Designing a nanobody against a Saccharopolyspora zinc finger protein

Target, a zinc finger protein from Saccharopolyspora: MFIRSAGPVAYWRPAQGERHALSPEQRPYPGQAREALCGLRLTVTEPTDCDWFAETCSDCLVRAKALRDAREQA

Starting nanobody, numbered sequentially along the chain: QVQLVESGGGLVQAGGSLRLSCTASGRTSSIKIMAWFRQAPGKERDRVSAIIWSSGITWYHDSVKGRFTISRDNAKNTVYLQMNSLKPEDTAVYYCAATTGSLDEGSPEPDYWGQGTQVTVSS

Modelled complex:
Amino acid sequence: MFIRSAGPVAYWRPAQGERHALSPEQRPYPGQAREALCGLRLTVTEPTDCDWFAETCSDCLVRAKALRDAREQA
Amino acid sequence: QVQLVESGGGLVQAGGSLRLSCTASGRTSSIKIMAWFRQAPGKERDRVSAIIWSSGITWYHDSVKGRFTISRDNAKNTVYLQMNSLKPEDTAVYYCAATTGSLDEGSPEPDYWGQGTQVTVSS
Repeated sequence: MFIRSAGPVAYWRPAQGERHALSPEQRPYPGQAREALCGLRLTVTEPTDCDWFAETCSDCLVRAKALRDAREQA
Repeated sequence: QVQLVESGGGLVQAGGSLRLSCTASGRTSSIKIMAWFRQAPGKERDRVSAIIWSSGITWYHDSVKGRFTISRDNAKNTVYLQMNSLKPEDTAVYYCAATTGSLDEGSPEPDYWGQGTQVTVSS
């Protein structure tokens, strides 16, 4: 019997014109200093509707998919 | 789960117009964003336009601004792409896509895709 995690694989937040993935151990909050999965250091902001249209950081996407795949195999 | 069905593609002369439709069925209440993508042979799939389902806020790729209009009919769970002033470089397979779940926690990639509809613009 296998039980999958119910929590998110990552939290997605805008920075520097792209959407970046943050690790899921802690829910991000505005003003928090975080490091995205791609290595970008960012200050978390309150996302707007328009931020969801930004391009997706390709490194973050690859790393987030790897985390999903690893979770499903565990 | 969500199913997406596109229609409206075809062959048209440069300068002409087409309207694409995409109707969603299934768990449509979970849809947050509907989008149109296109993929020409040998190229990556690109986002053409998108609409936030709840607010109606729209986005357009620069290459189509002023020529394409995305709109929605929430009662029919349908999104439209009106394509005017078509150019040969608009030739591609056009895909309807949906992003579901939490915008805060969800993957930025669409969760569901239609099968695509061919648009061919002759010179």

All structures and binding outcomes here are computed predictions, not measurements.

1. Imagine a mutant that differs from the starting design only by A50T+G106H. How would its affinity compare? Result: Predicted affinity is comparable, so the starting design remains the incumbent. In that design, A50 in CDR2 rests against target F53, and the backbone of G106 in CDR3 hydrogen-bonds to target W12. The mutant cannot be placed reliably, so its contacts cannot explain the tie.

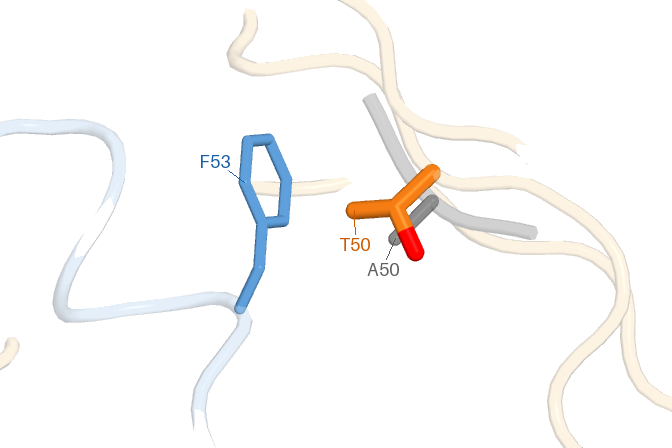
A50T beside target F53, with the old side chain gray, the new one orange and target residues blue. Here and below, any dashes link polar atoms that lie close in one sampled model; some don't hold up in repeat predictions, and the text doesn't count them.

2. Would E109Q bind better or worse than the incumbent? Result: Neither; predicted binding is about the same, and the change is dropped. In CDR3, E109 only grazes target L61, whereas neutral glutamine lies against it. The charge seems to matter little in this pose.

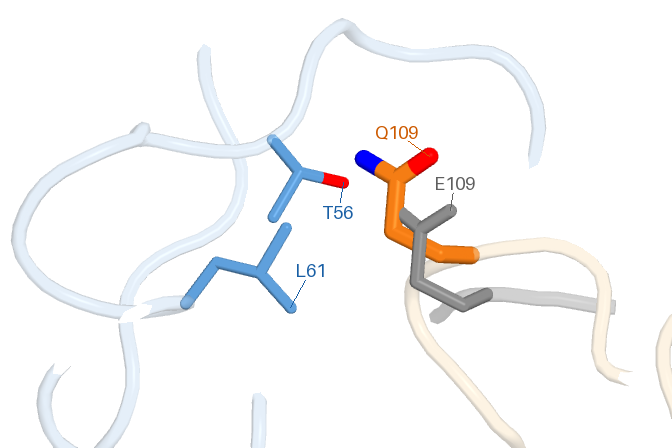
E109Q with target T56 and L61.

3. Is binding increased, decreased or unchanged by I33L? Result: Unchanged in the prediction, so I33 stays. This CDR1 isoleucine just brushes target W52. Leucine reaches both W52 and F53, exposed aromatics on a target helix, and binder T99 also meets W52. The added hydrophobic contact brings no clear benefit here.

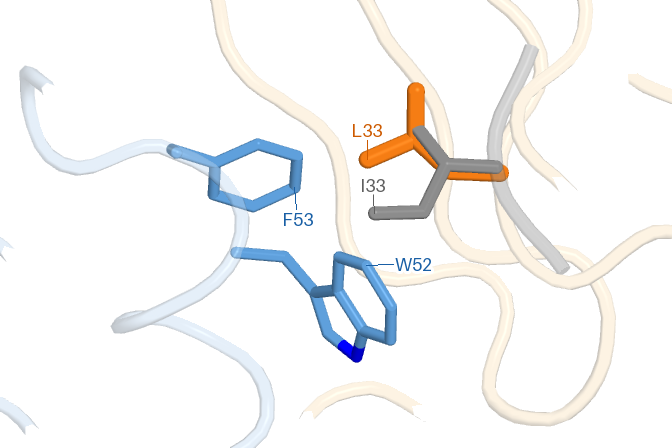
I33L with target W52 and F53.

4. If the binder carried E105T, would binding get stronger? Result: No, it is expected to stay about the same, and the incumbent stands. Threonine keeps this CDR3 position against target P8 and Y11 but gives up the salt bridge to target R27. Binder S55 also loses its hydrogen bond to target D49. Neither polar contact appears essential.

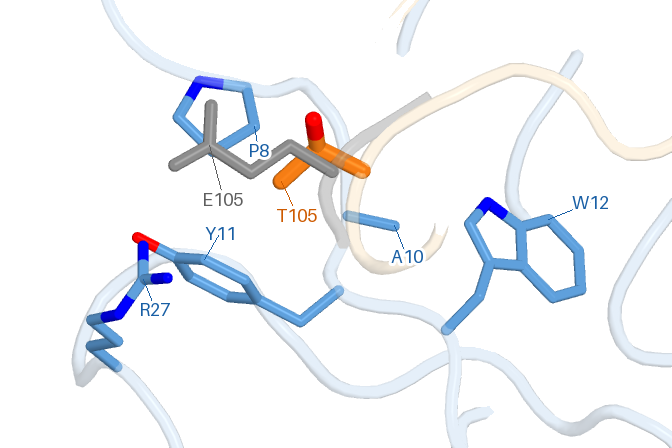
E105T with target P8, Y11 and R27.

5. How does S55N perform against the incumbent? Result: It probably matches it in predicted binding and is not kept. Serine and asparagine at this CDR2 position both hydrogen-bond to target D49, so one small donor seems to do the work of the other.

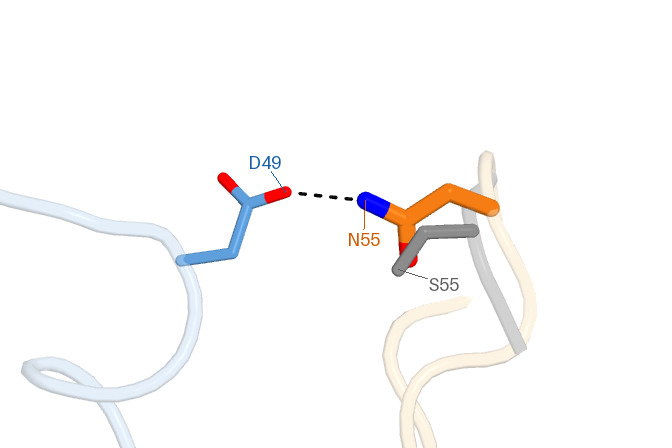
S55N with target D49.

6. Up, down or flat: where does I52K+I57W take binding? Result: Down, by prediction, and both changes are discarded. In the incumbent's CDR2, I52 covers target D49 and F53, while I57 lies against D49. The mutant has no dependable pose. A charge beside F53 or a bulky indole could disturb the fit, but the two effects cannot be separated.

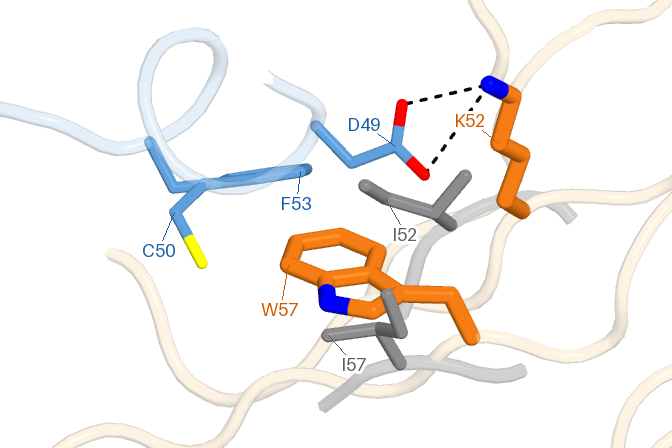
I52K+I57W with target D49, C50 and F53.

7. Suppose the incumbent differed only by I51V+T58P. How would affinity compare? Result: Computed affinity is roughly unchanged, and neither change is kept. Both CDR2 positions only skim target F53, before and after. Their marginal role may be why even a proline, which restricts the backbone, is tolerated.

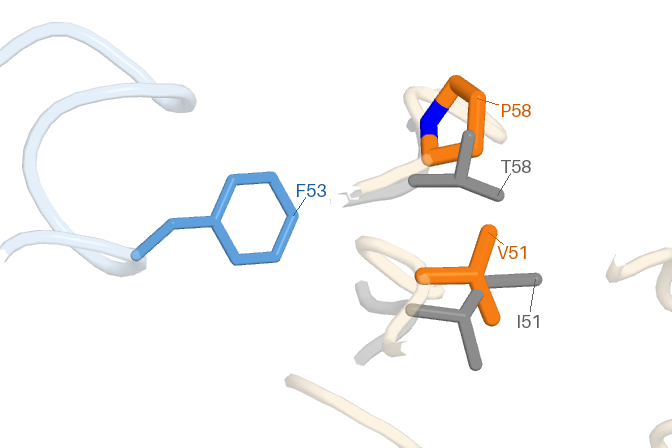
I51V+T58P with target F53.

8. Would L103F+G106L bind better or worse than the incumbent? Result: Better, in the model, and this mutant becomes the incumbent. In CDR3, L103 leans on target W52, but F103 finds no stable partner. Where G106 offers only a backbone hydrogen bond to target W12, L106 nestles among target W12, R19, P47, D51 and W52, and its backbone bonds to R19. Binder I33 gains contact with target W52 and the binder's S107 backbone bonds to target R19, while binder E105 lets go of target Y11 and R27. Filling this partly aromatic pocket plausibly helps, though neither change is tested alone.

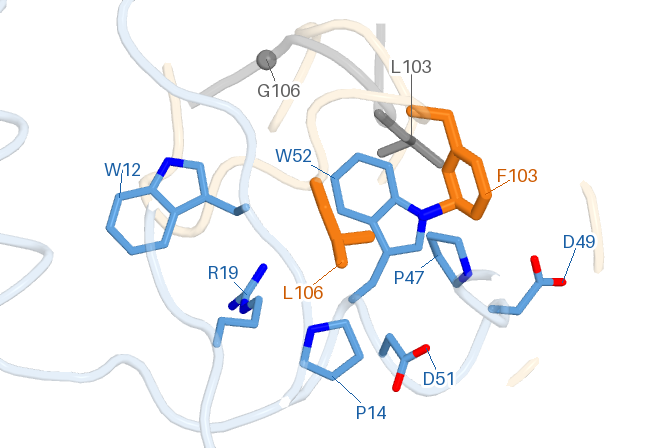
L103F+G106L with target W12, R19, P47, D51 and W52, the old binder overlaid on the new pose.

9. Does E109D increase binding, decrease it or leave it unchanged? Result: Predicted binding is unchanged, so E109 stays. The binder's glutamate now makes only glancing contact with target K65, and the shorter aspartate has no lasting contact. There seems to be little to lose in this pose.

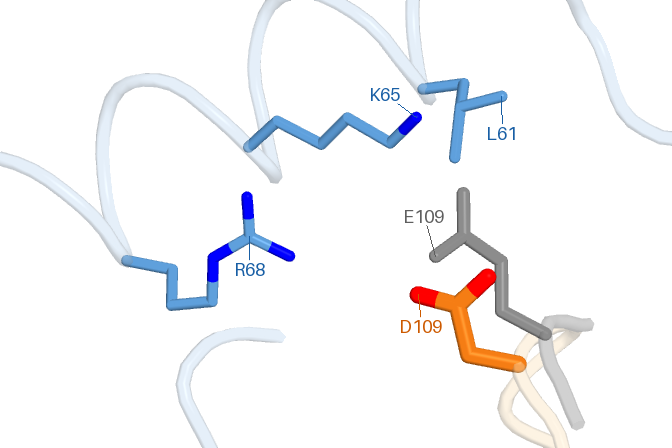
E109D with target L61, K65 and R68.

10. With E105G, would the binder hold the target more strongly? Result: Yes, binding is predicted to strengthen, and this is the new incumbent. Binder E105 only brushes target P8, Y11, W12 and R13. Glycine instead pairs backbone to backbone with target A10 and hydrogen-bonds through its backbone to target W12. The binder repositions: its L106 leaves target W12, R19 and D51, its F103 reaches target P47 and D51, and its framework R47 bonds to the backbone of target A54. Removing the side chain probably lets CDR3 approach the target's main chain.

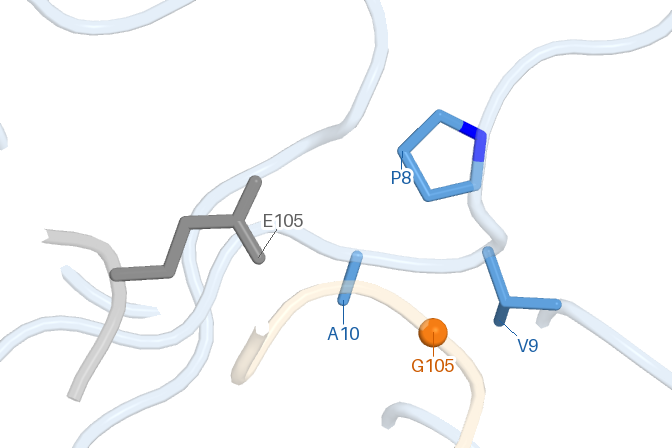
E105G with target P8, V9 and A10, the old binder overlaid on the new pose.

11. How does F103P+G105E measure up to the incumbent? Result: It probably underperforms in predicted binding and is set aside. Binder F103 sits among target W12, P47, D51 and W52, whereas proline lies against target P8. Binder E105 meets target W52 in place of glycine's backbone bonds to target A10 and W12. In the altered pose, binder L106 trades target A64 for W52. Restoring glutamate undoes a favorable change, and losing the ring may add to the cost.

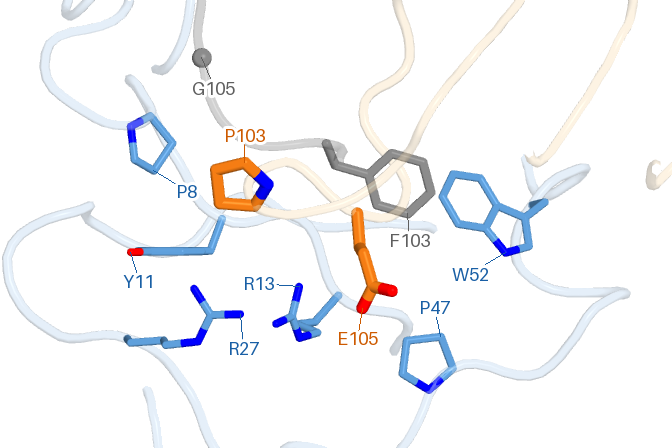
F103P+G105E with target P8, Y11, P47 and W52, the old binder overlaid on the new pose.

12. Does G105V+L106W move binding up, down or not at all? Result: Far down, as modelled, so the incumbent holds. Binder V105 touches target P8 and Y11 but lacks glycine's backbone bonds. Binder L106 lies along target helix residues A64, K65 and R68; tryptophan instead meets target R19 and W52, with a backbone bond to W12. Binder D104 gains a salt bridge to target R27 but loses its bond to the target's W12 backbone. Added bulk at either position may spoil the loop's fit.

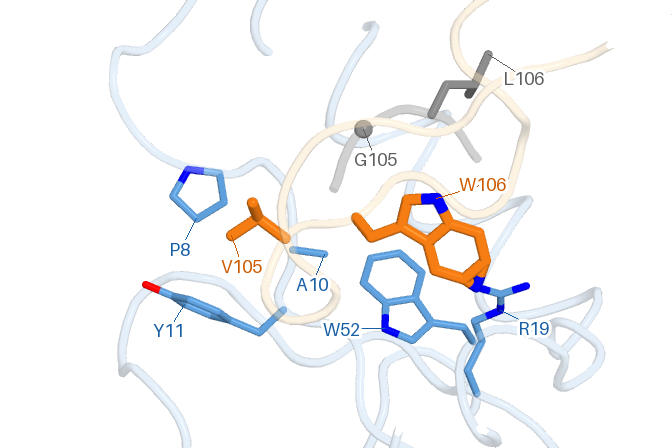
G105V+L106W with target P8, Y11, R19 and W52, the old binder overlaid on the new pose.

13. Picture the incumbent with only D104E+E109D altered. How would affinity compare? Result: Expected affinity is comparable, and the pair is not adopted. Binder E104 stays against target P8 and Y11, but its salt bridge moves from target R13 to R27 and aspartate's bond to the W12 backbone is lost. Binder F103 gains a backbone bond to target W12. At binder position 109, either acid now bridges to target R19 and hydrogen-bonds to T56. Keeping the charges seems to matter more than side-chain length.

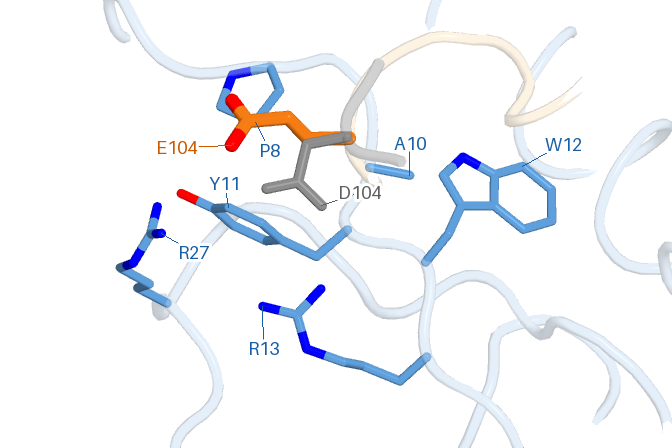
D104E with target P8, Y11, W12, R13 and R27.

14. Would G101A+S102G be a better or worse binder than the incumbent? Result: Better, the prediction says, and it takes over as incumbent. CDR3 position 101 has no persistent target contact either way, and G102 merely grazes target W12 and W52, where serine has no stable contact. Binder K32 and I52 now meet target W52 as binder T99 leaves it, and binder I57 meets target D49. Binder R47 loses its bond to target A54 but escapes the like charge of target R19. The benefit is probably indirect, through loop shape, and cannot be assigned to either change.

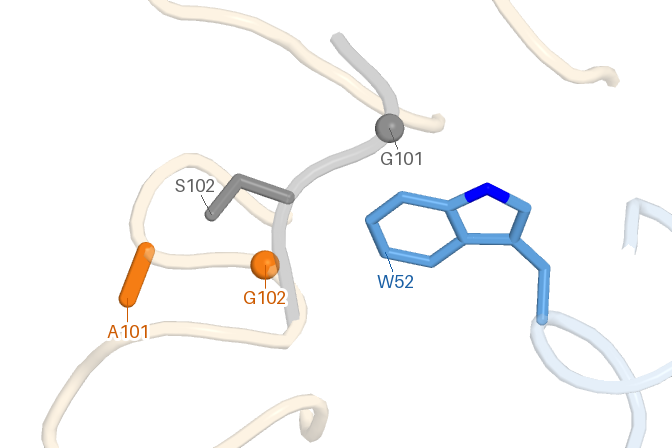
G101A+S102G with target W52.

15. Classify binding with W59F+P108M: increased, decreased or unchanged? Result: Greatly decreased in the prediction, and the mutant is dropped. In the incumbent, W59 in CDR2 lies against target F53, and P108 in CDR3 fits against target W12, R19 and T56. No trustworthy pose emerges for the mutant. A smaller aromatic, the loss of proline's rigidity, or both could be responsible.

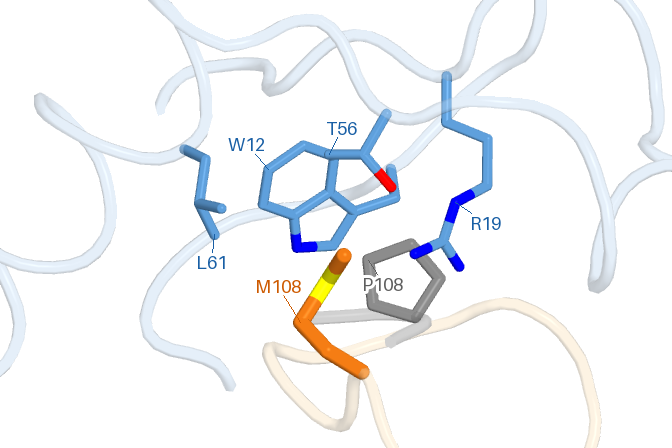
P108M with target W12, R19, T56 and L61.

16. If the binder carried G102S+F103L, would binding strengthen? Result: No, it is predicted to weaken sharply, so both changes are discarded. Binder G102 skims target W12 and W52, while F103 fills the pocket beside them and bonds to the W12 backbone. Neither replacement holds any contact. The binder moves, its G105 parts from target A10, and its R47 nears target R19 again. Both replacements are starting residues, which suggests that the remodelled loop depends on at least one of G102 and F103.

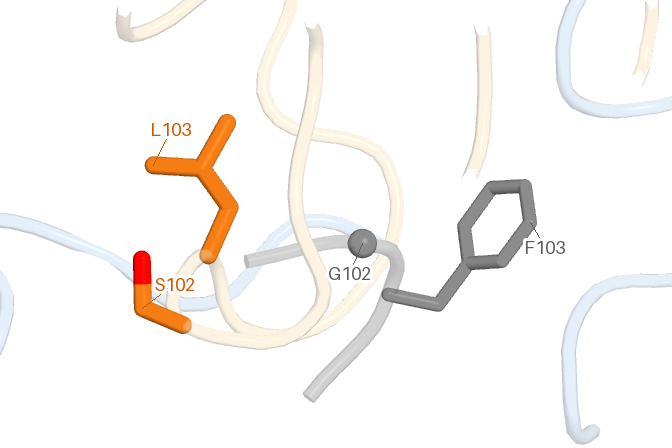
G102S+F103L, with the old binder overlaid on the new pose and no target residue near enough to draw.

17. How does W59M+G105I fare against the incumbent? Result: It probably falls far short in predicted binding and is not kept. Binder M59 still touches target F53, as tryptophan does, and adds D49 and C50. Binder I105 loses glycine's backbone bonds to target A10 and W12 and only brushes W52. The binder settles differently, and its R47 releases the backbone of target F53. The result fits a need for glycine at 105, although M59 may share the blame.

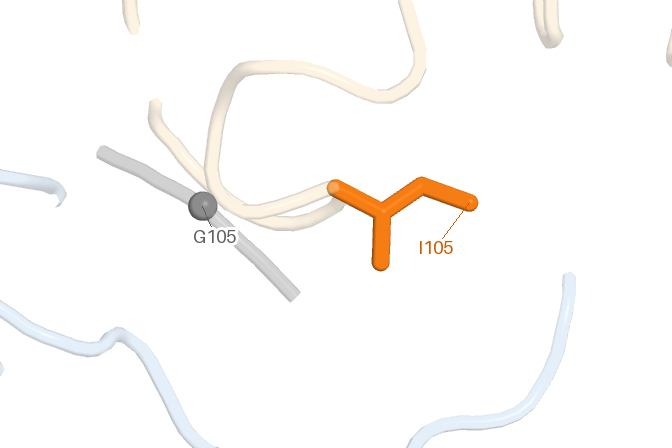
G105I, with the old binder overlaid on the new pose and no target residue near enough to draw.

18. Up, down or flat: what does I33L do to this incumbent's binding? Result: Up, by prediction, making this mutant the incumbent. Both CDR1 residues lie against target W52 and F53, so the contacts alone do not explain the gain. The same change is neutral in mutant 3; leucine's shape may suit these rings better now that CDR3 is remodelled.

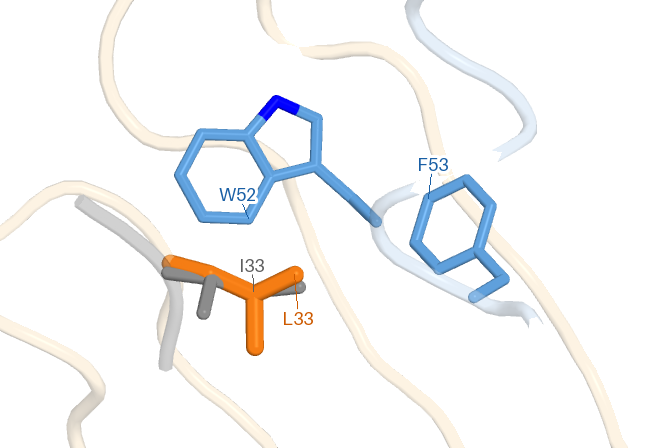
I33L with target W52 and F53.

19. Imagine F103P as the only difference from the incumbent. How would affinity compare? Result: Predicted affinity is lower, so F103 stays. The binder's phenylalanine fits among target W12, R19, P47, D51 and W52, with a backbone bond to W12. Proline, lacking both the aromatic ring and a backbone NH, only grazes target Y11, R13 and R27. As the binder reorients, its K32 and S55 engage target D49, but its D104 loses the salt bridges to target R13 and R27. This lone change suggests that F103 anchors the loop.

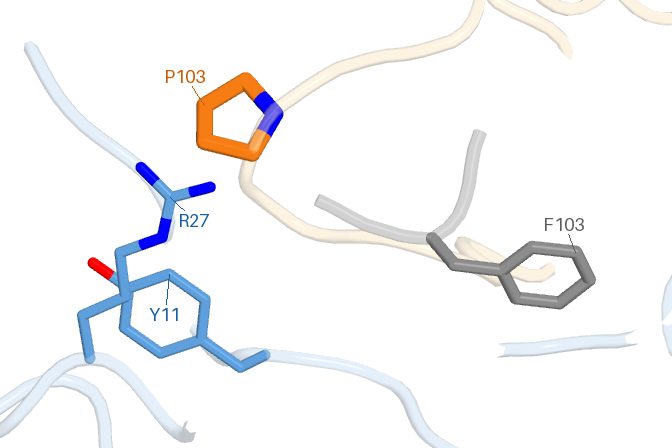
F103P with target Y11 and R27, the old binder overlaid on the new pose.

The best design is mutant 18, which carries I33L+G101A+S102G+L103F+E105G+G106L. It has a confidently modelled interface and is predicted to bind far better than the starting design.

Final sequence: QVQLVESGGGLVQAGGSLRLSCTASGRTSSIKLMAWFRQAPGKERDRVSAIIWSSGITWYHDSVKGRFTISRDNAKNTVYLQMNSLKPEDTAVYYCAATTAGFDGLSPEPDYWGQGTQVTVSS

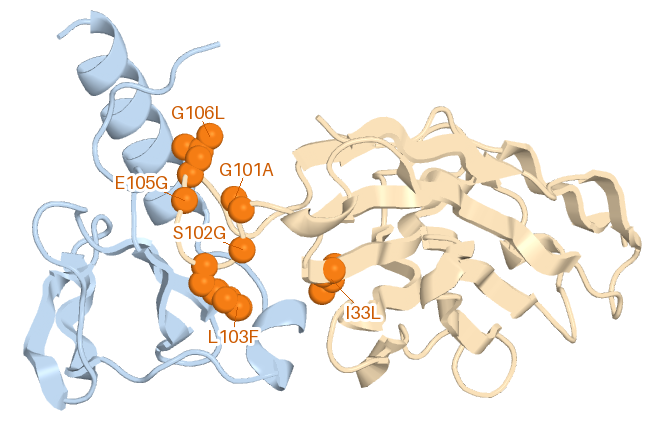
The final complex, with the target pale blue, the binder pale orange and side chains that differ from the start as orange spheres.

The predictions favor a binder that covers the target's W52 and F53 with largely hydrophobic side chains: L33, A50, I52, I57 and W59, supported by K32 and framework R47. In CDR3, they favor aromatic F103 in the pocket around target W12, glycine at 105 for backbone pairing with target A10, L106 against the target's A64, K65 and R68, and P108 beside target W12 and T56. Acids of either length at binder positions 104 and 109 complement the target's arginines, and the A101 and G102 pair seems to help shape the loop.

The predictions disfavor proline at binder position 103 and, in the remodelled loop, every side chain tried at 105. Binder changes I52K, I57W, W59F, W59M, G102S, F103L, L106W and P108M also call for caution, though each appears only as part of an unfavorable pair.